Q: What surface of the target does the binder cover?

A: In the models, a nanobody lies across strands and neighboring loops of a cupin type-2 domain-containing protein. Structures and binding changes alike come from computation, not measurement.

Q: These are the starting sequences, numbered sequentially along each chain rather than by an antibody scheme.

Target: MVKNLFSAIPAKLEQEAFNSLLEHNAVKIERIVSEGHTSPESGWYDQDLHEWVLIIQGEGHLEFEDGRIEKMKAGDHLNIPARVKHKVCWTDPNQKTIWLAVFYQD

Nanobody: QVQLVETGGGLVQAGGSLRLSCATSGFPFIIKDMGWYRQAPGKERELVASIRPDGRTKYADSVKGRFTISRDNAKNTISLEMNSLKPDDTAVYYCNIIDDNYDPSENWGQGTQVTVSS

The two are predicted to dock like this:
């Protein structure tokens, strides 16, 4: 059945919305929707999976443990290797930002 | 086949601590959201804590600050460290996969009984 990334997004988001789009043994594809949400102040995402992330719409900024900031807007994509610590330090509060994340193993 | 095996329950006095463990097999653990649920007699199962592949956690208000969920992807396990236990925490505790729509999967283990005496 054909599905659409822009559908079924709650009008009000208390926190980021996460929806699994595809799961197999070595890969997960997930839609993430943000609207001014950021990662918790204390802590980093530190995962055993590689993460390839694309912004479909909106804007978000990723911060890495070494202080690097990657500013991403619609059409931008980035691969984050496993165990590379990162967090979302800003998302546009004036629109829904739609991320497509692909988590995968070697 | 999906298997979920809960251990670590027991009888403990109020204010005590327990650590539950969930051994899993039969699914790609590393990509799954996982959670701990509990069911007290005559009540519905309720989500106690959840953990994502990225390590992000959530807790029921009734256990915030007292319980800690963790995962070990090398061992395909999740754990629940329970501190400052109260009689109201008495329940059978279950681990499960959290599926799309944030619902538990239909695969349930036998659970592990936690009994907190006053």
């Amino acid at each position: 059945m054909v599905k659409n990334l822009f559908s079924a997004i709650p009008a009000k988001l208390e926190q980021e919305a996460f929806n699994s789009l595809l799961e197999h043994n070595a890969v997960k594809i997930e839609r993430i929707v943000s609207e001014g949400h950021t990662s918790p102040e204390s802590g980093w995402y530190d995962q055993d999976l590689h993460e390839w992330v694309l912004i479909i719409q909106g804007e978000g900024h990723l911060e890495f443990e070494d202080g690097r900031i990657e500013k991403m807007k619609a059409g931008d994509h980035l691969n984050i290797p496993a165990r590379v610590k990162h967090k979302v330090c800003w998302t546009d509060p004036n629109q829904k930002t739609i991320w497509l994340a692909v988590f995968y193993q070697d | 086949q999906v298997q979920l095996v809960e251990t670590g329950g027991g009888l403990v006095q109020a204010g005590g601590s327990l650590r539950l463990s969930c051994a899993t097999s039969g699914f790609p653990f590393i990509i799954k959201d996982m959670g701990w649920y509990r069911q007290a007699p005559g009540k519905e199962r309720e989500l106690v804590a959840s953990i994502r592949p990225d390590g992000r956690t959530k807790y029921a208000d009734s256990v915030k600050g007292r319980f800690t969920i963790s995962r070990d992807n090398a061992k395909n396990t999740i754990s629940l460290e329970m501190n400052s236990l109260k009689p109201d925490d008495t329940a059978v505790y279950y681990c499960n996969i959290i599926d799309d729509n944030y619902d538990p999967s239909e695969n349930w283990g036998q659970g592990t009984q936690v009994t907190v005496s006053s």

Each step alters the working design, the best nanobody so far. If we swap in D100E, in CDR3, does it hold on differently?

A: Yes, its predicted hold weakens. Neither version has a reliable placement on the target, so contacts cannot explain why the longer acid fares worse. The start remains the working design.

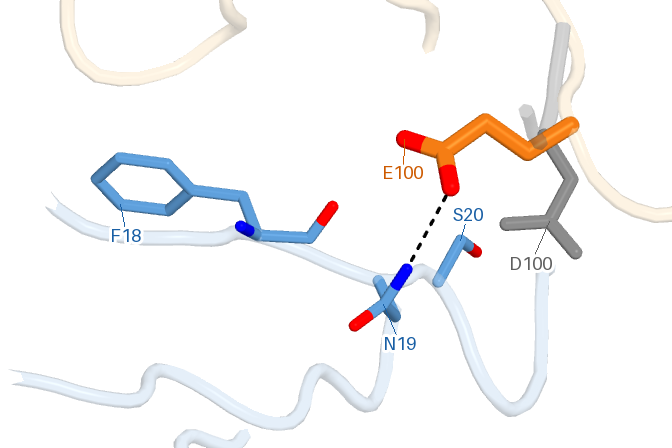
D100E near target F18, N19 and S20, with old side chains gray, new ones orange and target residues blue throughout the close-ups. In every panel, a dashed line is a polar contact in that particular model; only those that persist from model to model count as bonds in the text.

Q: With P28T and K32R in CDR1, does it become less sticky?

A: Yes, less sticky in the model. Arginine preserves the positive charge, but the placement stays uncertain and offers no explanation. Both changes are dropped.

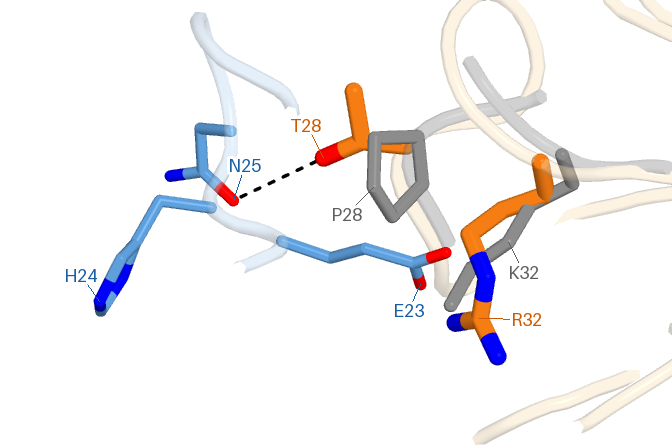
P28T and K32R near target E23, H24 and N25.

Q: Before I order P28T alone, does it hurt binding?

A: No, it is predicted to be essentially neutral and is not kept. The placement is still unsettled, but this suggests the previous loss involves K32R.

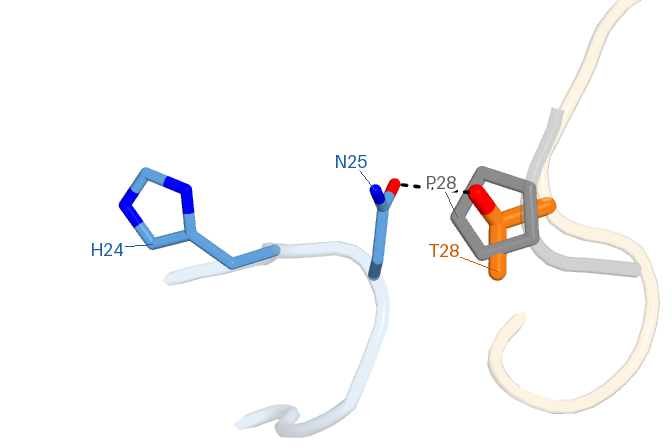
P28T near target H24 and N25.

Q: What do I30L in CDR1 and D54Y in CDR2 do to affinity?

A: They lower predicted affinity. One reshapes a hydrophobic side chain and the other trades an acid for a ring, but no dependable structure shows which matters. Neither stays.

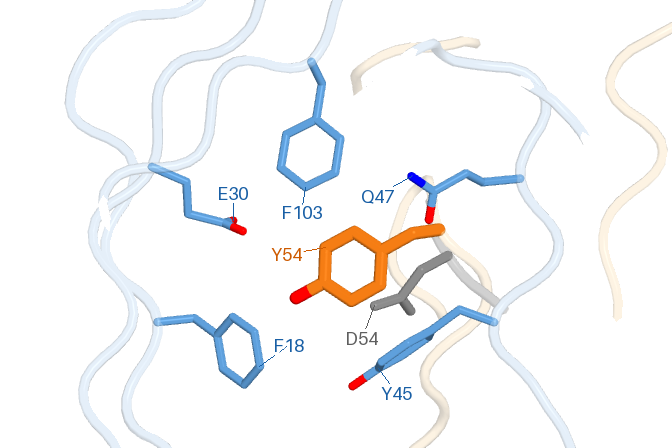
D54Y near target F18, E30, Y45, Q47 and F103.

Q: Does I31M, in CDR1, alter the hold?

A: Yes, the model has it holding better, now in a well-defined position. M31 lies against target A26, V27, L49 and Q105, with a hydrogen bond involving backbone to target K28. Flexible, unbranched methionine probably fits this patch better than isoleucine. It joins the working design.

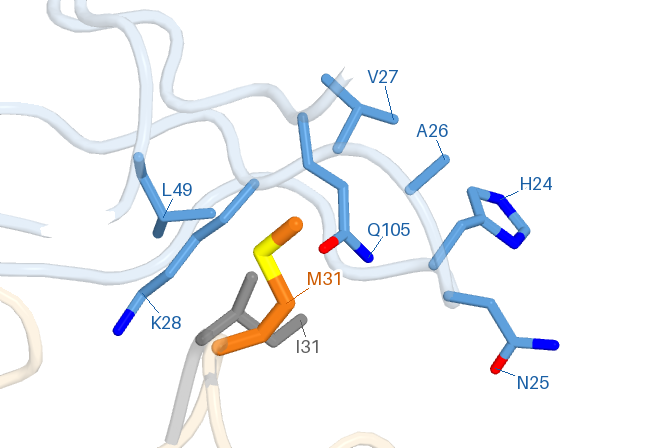
I31M near target H24 through K28, L49 and Q105.

Q: Do K32Q in CDR1 and R52Y in CDR2 make it less sticky?

A: Yes, far less, by prediction. K32 forms a salt bridge with target E23, while R52 bridges to target E30 and rests on F18, despite the like charge of target K28 nearby. With both positive charges removed, the placement becomes uncertain again. Both changes are discarded.

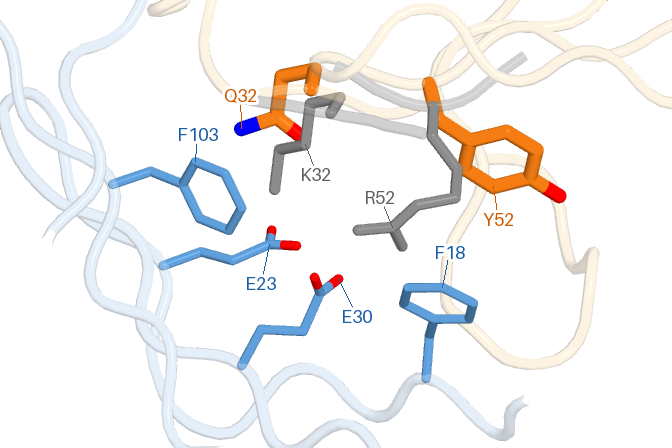
R52Y and K32Q near target F18, E23, E30 and F103.

Q: Does P53H, in CDR2, hurt binding?

A: No, predicted binding improves greatly. Proline only grazes target K28, Q47 and L49, whereas histidine settles against target K28 and F103, plausibly filling spare room with its flat ring. M31 also gains contact with target E23, and D100 with target S20. H53 is carried forward.

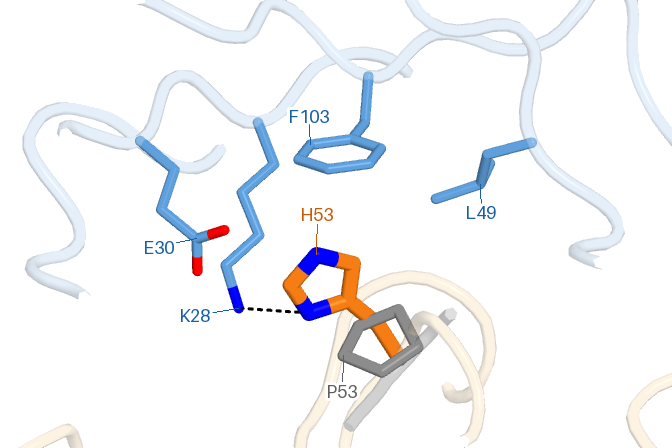
P53H near target K28, E30, L49 and F103.

Q: What do P28T and M31I, both in CDR1, do to affinity?

A: Computed affinity falls, so M31 and P28 stay. T28 adds a hydrogen bond to target N25, but I31 loses methionine's contacts with target N25, A26, V27 and Q105. Since P28T alone is neutral earlier, isoleucine's shorter reach is the likelier cause.

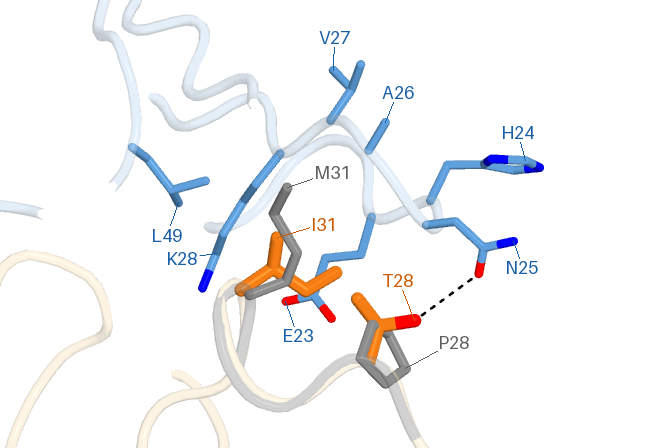
M31I and P28T near target E23 through K28 and L49.

Q: If we swap in I30W and K32H, in CDR1, does the hold shift?

A: Yes, the predicted hold is far weaker. Where I30 touches target D48 and L49, tryptophan spreads over target N25 through K28, L49 and Q105, apparently displacing M31 from much of its patch. H32 also loses lysine's salt bridge to target E23. Neither is kept.

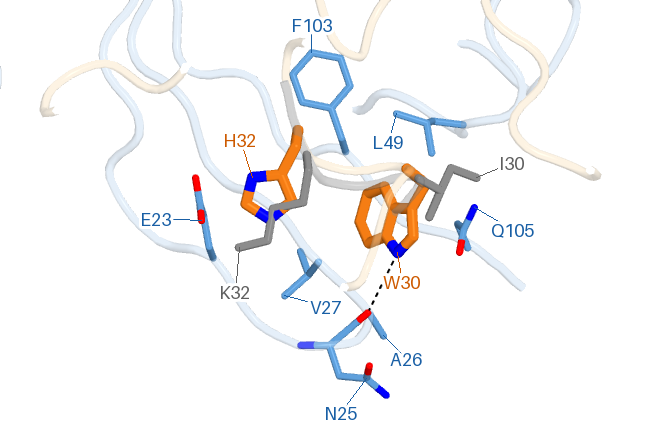
I30W and K32H near target E23, N25, A26, V27, L49, F103 and Q105.

Q: Is it less sticky with D100L, in CDR3?

A: Yes, the model makes it less sticky. D100 touches target N19 and S20 and hydrogen-bonds to the latter's backbone. Leucine meets target S20 and E23 but cannot make that bond, and M31 and K32 lose their close fit against E23. Aspartate stays.

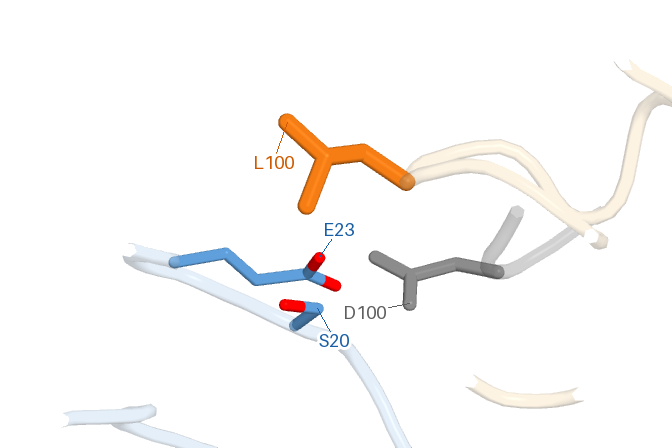
D100L near target S20 and E23, with the old binder overlaid on the new pose.

Q: Before I order R52Y with R56Y, in CDR2, do they hurt binding?

A: Yes, predicted binding suffers badly, and both are dropped. The arginines flank target F18, with R52 bridging to target E30 and R56 to E16. Y56 moves to target P40 and Y45, while Y52 finds no lasting partner. Both pairs containing R52Y fare poorly, suggesting that arginine matters, though neither isolates it.

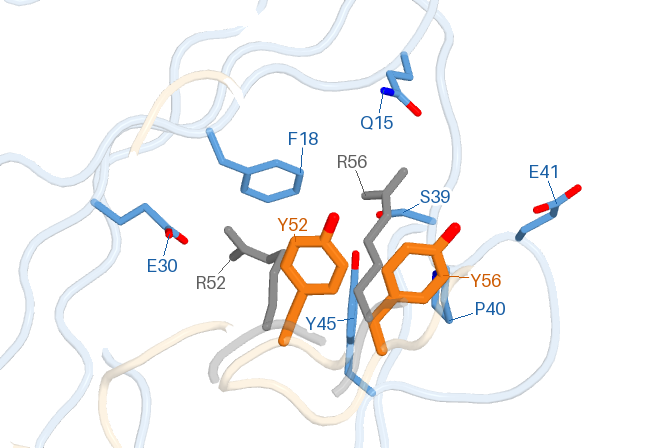
R56Y and R52Y near target Q15, F18, E30, S39, P40, E41 and Y45.

Q: What does H53Y, in CDR2, do to affinity?

A: It sharply lowers predicted affinity. Tyrosine keeps target K28 and F103 and hydrogen-bonds to E30, but other contacts go: I30 with target D48, D33 with target K28, and D100 with target S20. The larger ring may nudge the nanobody out of position. Histidine remains.

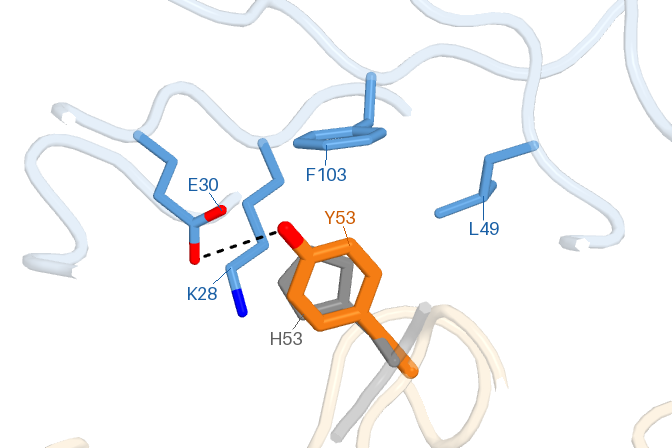
H53Y near target K28, E30, L49 and F103.

Q: With D33N in CDR1 and R56I in CDR2, does it hold on differently?

A: Yes, it is expected to hold better. N33 gives up the salt bridge to target K28 and only brushes it. I56 leaves arginine's partners, target E16 and F18, for P40 and Y45, whose rings suit a hydrophobic side chain. Both enter the working design, with their separate contributions unknown.

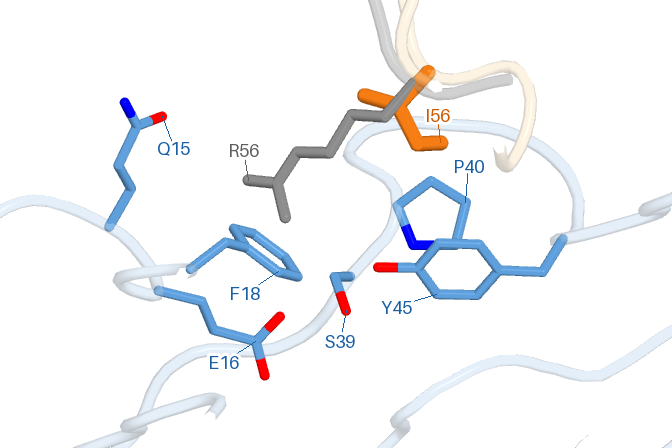
R56I near target Q15, E16, F18, S39, P40 and Y45.

Q: Do M31V in CDR1 and D100H in CDR3 make it less sticky?

A: Yes, much less in the model. Short valine retains target K28 but loses E23, A26, V27 and L49. H100 merely skims target F18 through S20, without aspartate's hydrogen bond. Either loss could matter, and neither change stays.

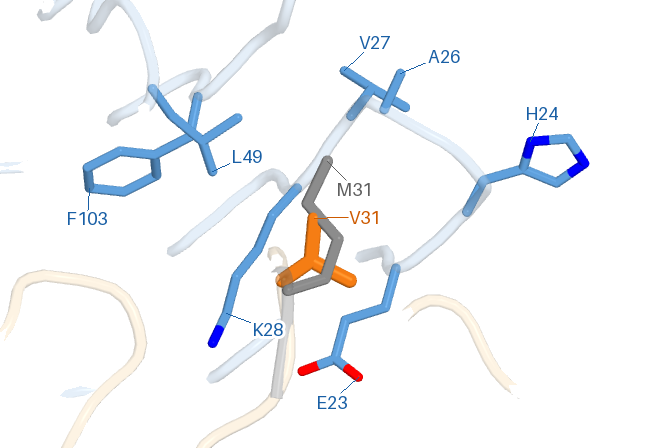
M31V near target E23, H24, A26, V27, K28, L49 and F103.

Q: Would I30V in CDR1 with D100P in CDR3 hurt binding?

A: Yes, the predicted loss is large. Valine still touches target L49, but proline loses target N19 and the bond to S20, and binder D99 ends up near target E23, another acid. That points toward D100P without proving it. Both are dropped.

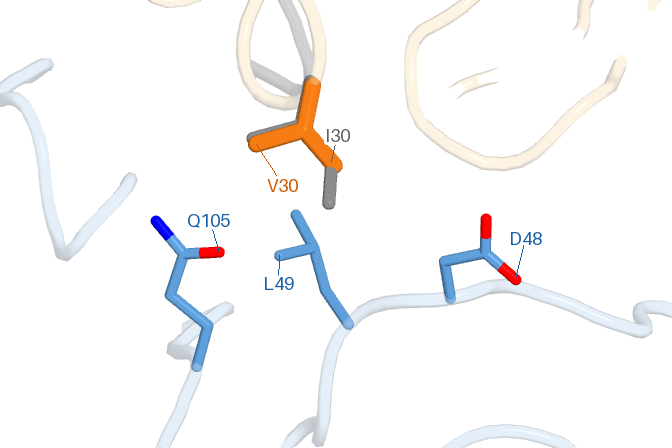
I30V near target D48, L49 and Q105.

Q: What do M31I in CDR1 and I56R in CDR2 do to affinity?

A: Modelled affinity falls. R56 regains target E16 and F18 at the expense of P40 and Y45, while I31 loses target A26, V27 and L49. The restored salt bridge does not appear to compensate, so the working design stands.

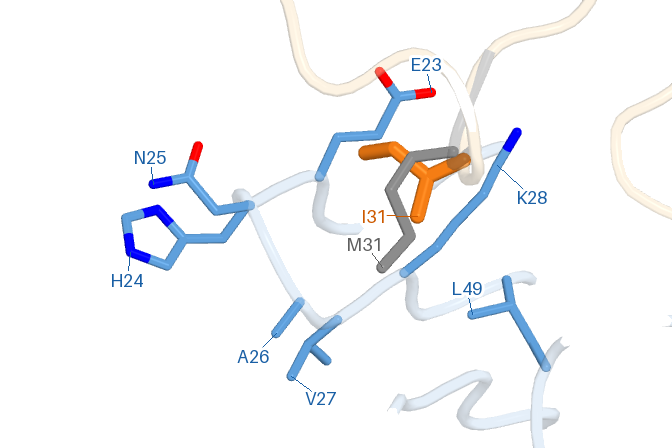
M31I near target E23 through K28 and L49.

Q: If we swap in P28N and N33S, in CDR1, is the hold different?

A: Yes, it is predicted to loosen. N28 hydrogen-bonds to target N25, which proline only grazes, and S33 loses asparagine's faint contact with target K28. These contacts do not readily explain the decline. Neither change is kept.

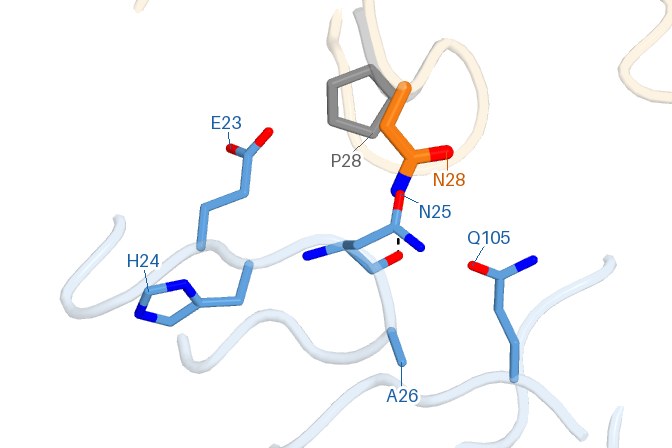
P28N near target E23 through A26 and Q105.

Q: Does H53Q, in CDR2, make it less sticky?

A: Yes, the prediction is less sticky. In the working design, histidine touches target K28 and F103 and now hydrogen-bonds to E30. Glutamine keeps only F103, suggesting that polarity cannot replace the compact ring. H53 stays.

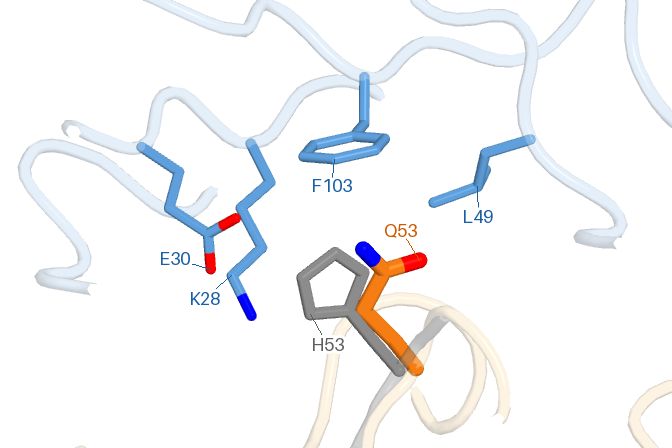
H53Q near target K28, E30, L49 and F103.

Q: Which design is best overall?

A: The one carrying I31M, D33N, P53H and R56I, with a confidently modelled interface and far better predicted binding than the start.

Its sequence: QVQLVETGGGLVQAGGSLRLSCATSGFPFIMKNMGWYRQAPGKERELVASIRHDGITKYADSVKGRFTISRDNAKNTISLEMNSLKPDDTAVYYCNIIDDNYDPSENWGQGTQVTVSS

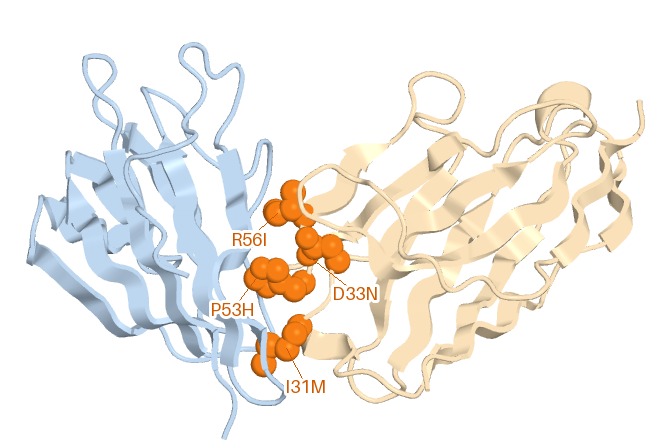
The final complex, with the target pale blue, the binder pale orange and side chains differing from the start as orange spheres.

Q: What does this target want from a binder?

A: The predictions favor a long, flexible hydrophobic side chain at binder position 31, reaching target A26, V27 and L49, and histidine at 53, against target K28 and F103. These have the clearest support. They also favor positive K32 and R52 opposite target E23 and E30, and a short acid at 100 bonding to the backbone of target S20. Isoleucine at 56 covers target P40 and Y45, though its gain comes paired with N33. At the edges, I30 touches target L49, K58 bonds to target Q15, and framework N73 to target D48.

They disfavor branched residues at 31, tyrosine or glutamine at 53, replacing D100, and combinations that add bulk at 30 or remove the charge at 32 or 52. A new hydrogen bond is no guarantee of a predicted gain, especially when neighboring contacts are lost.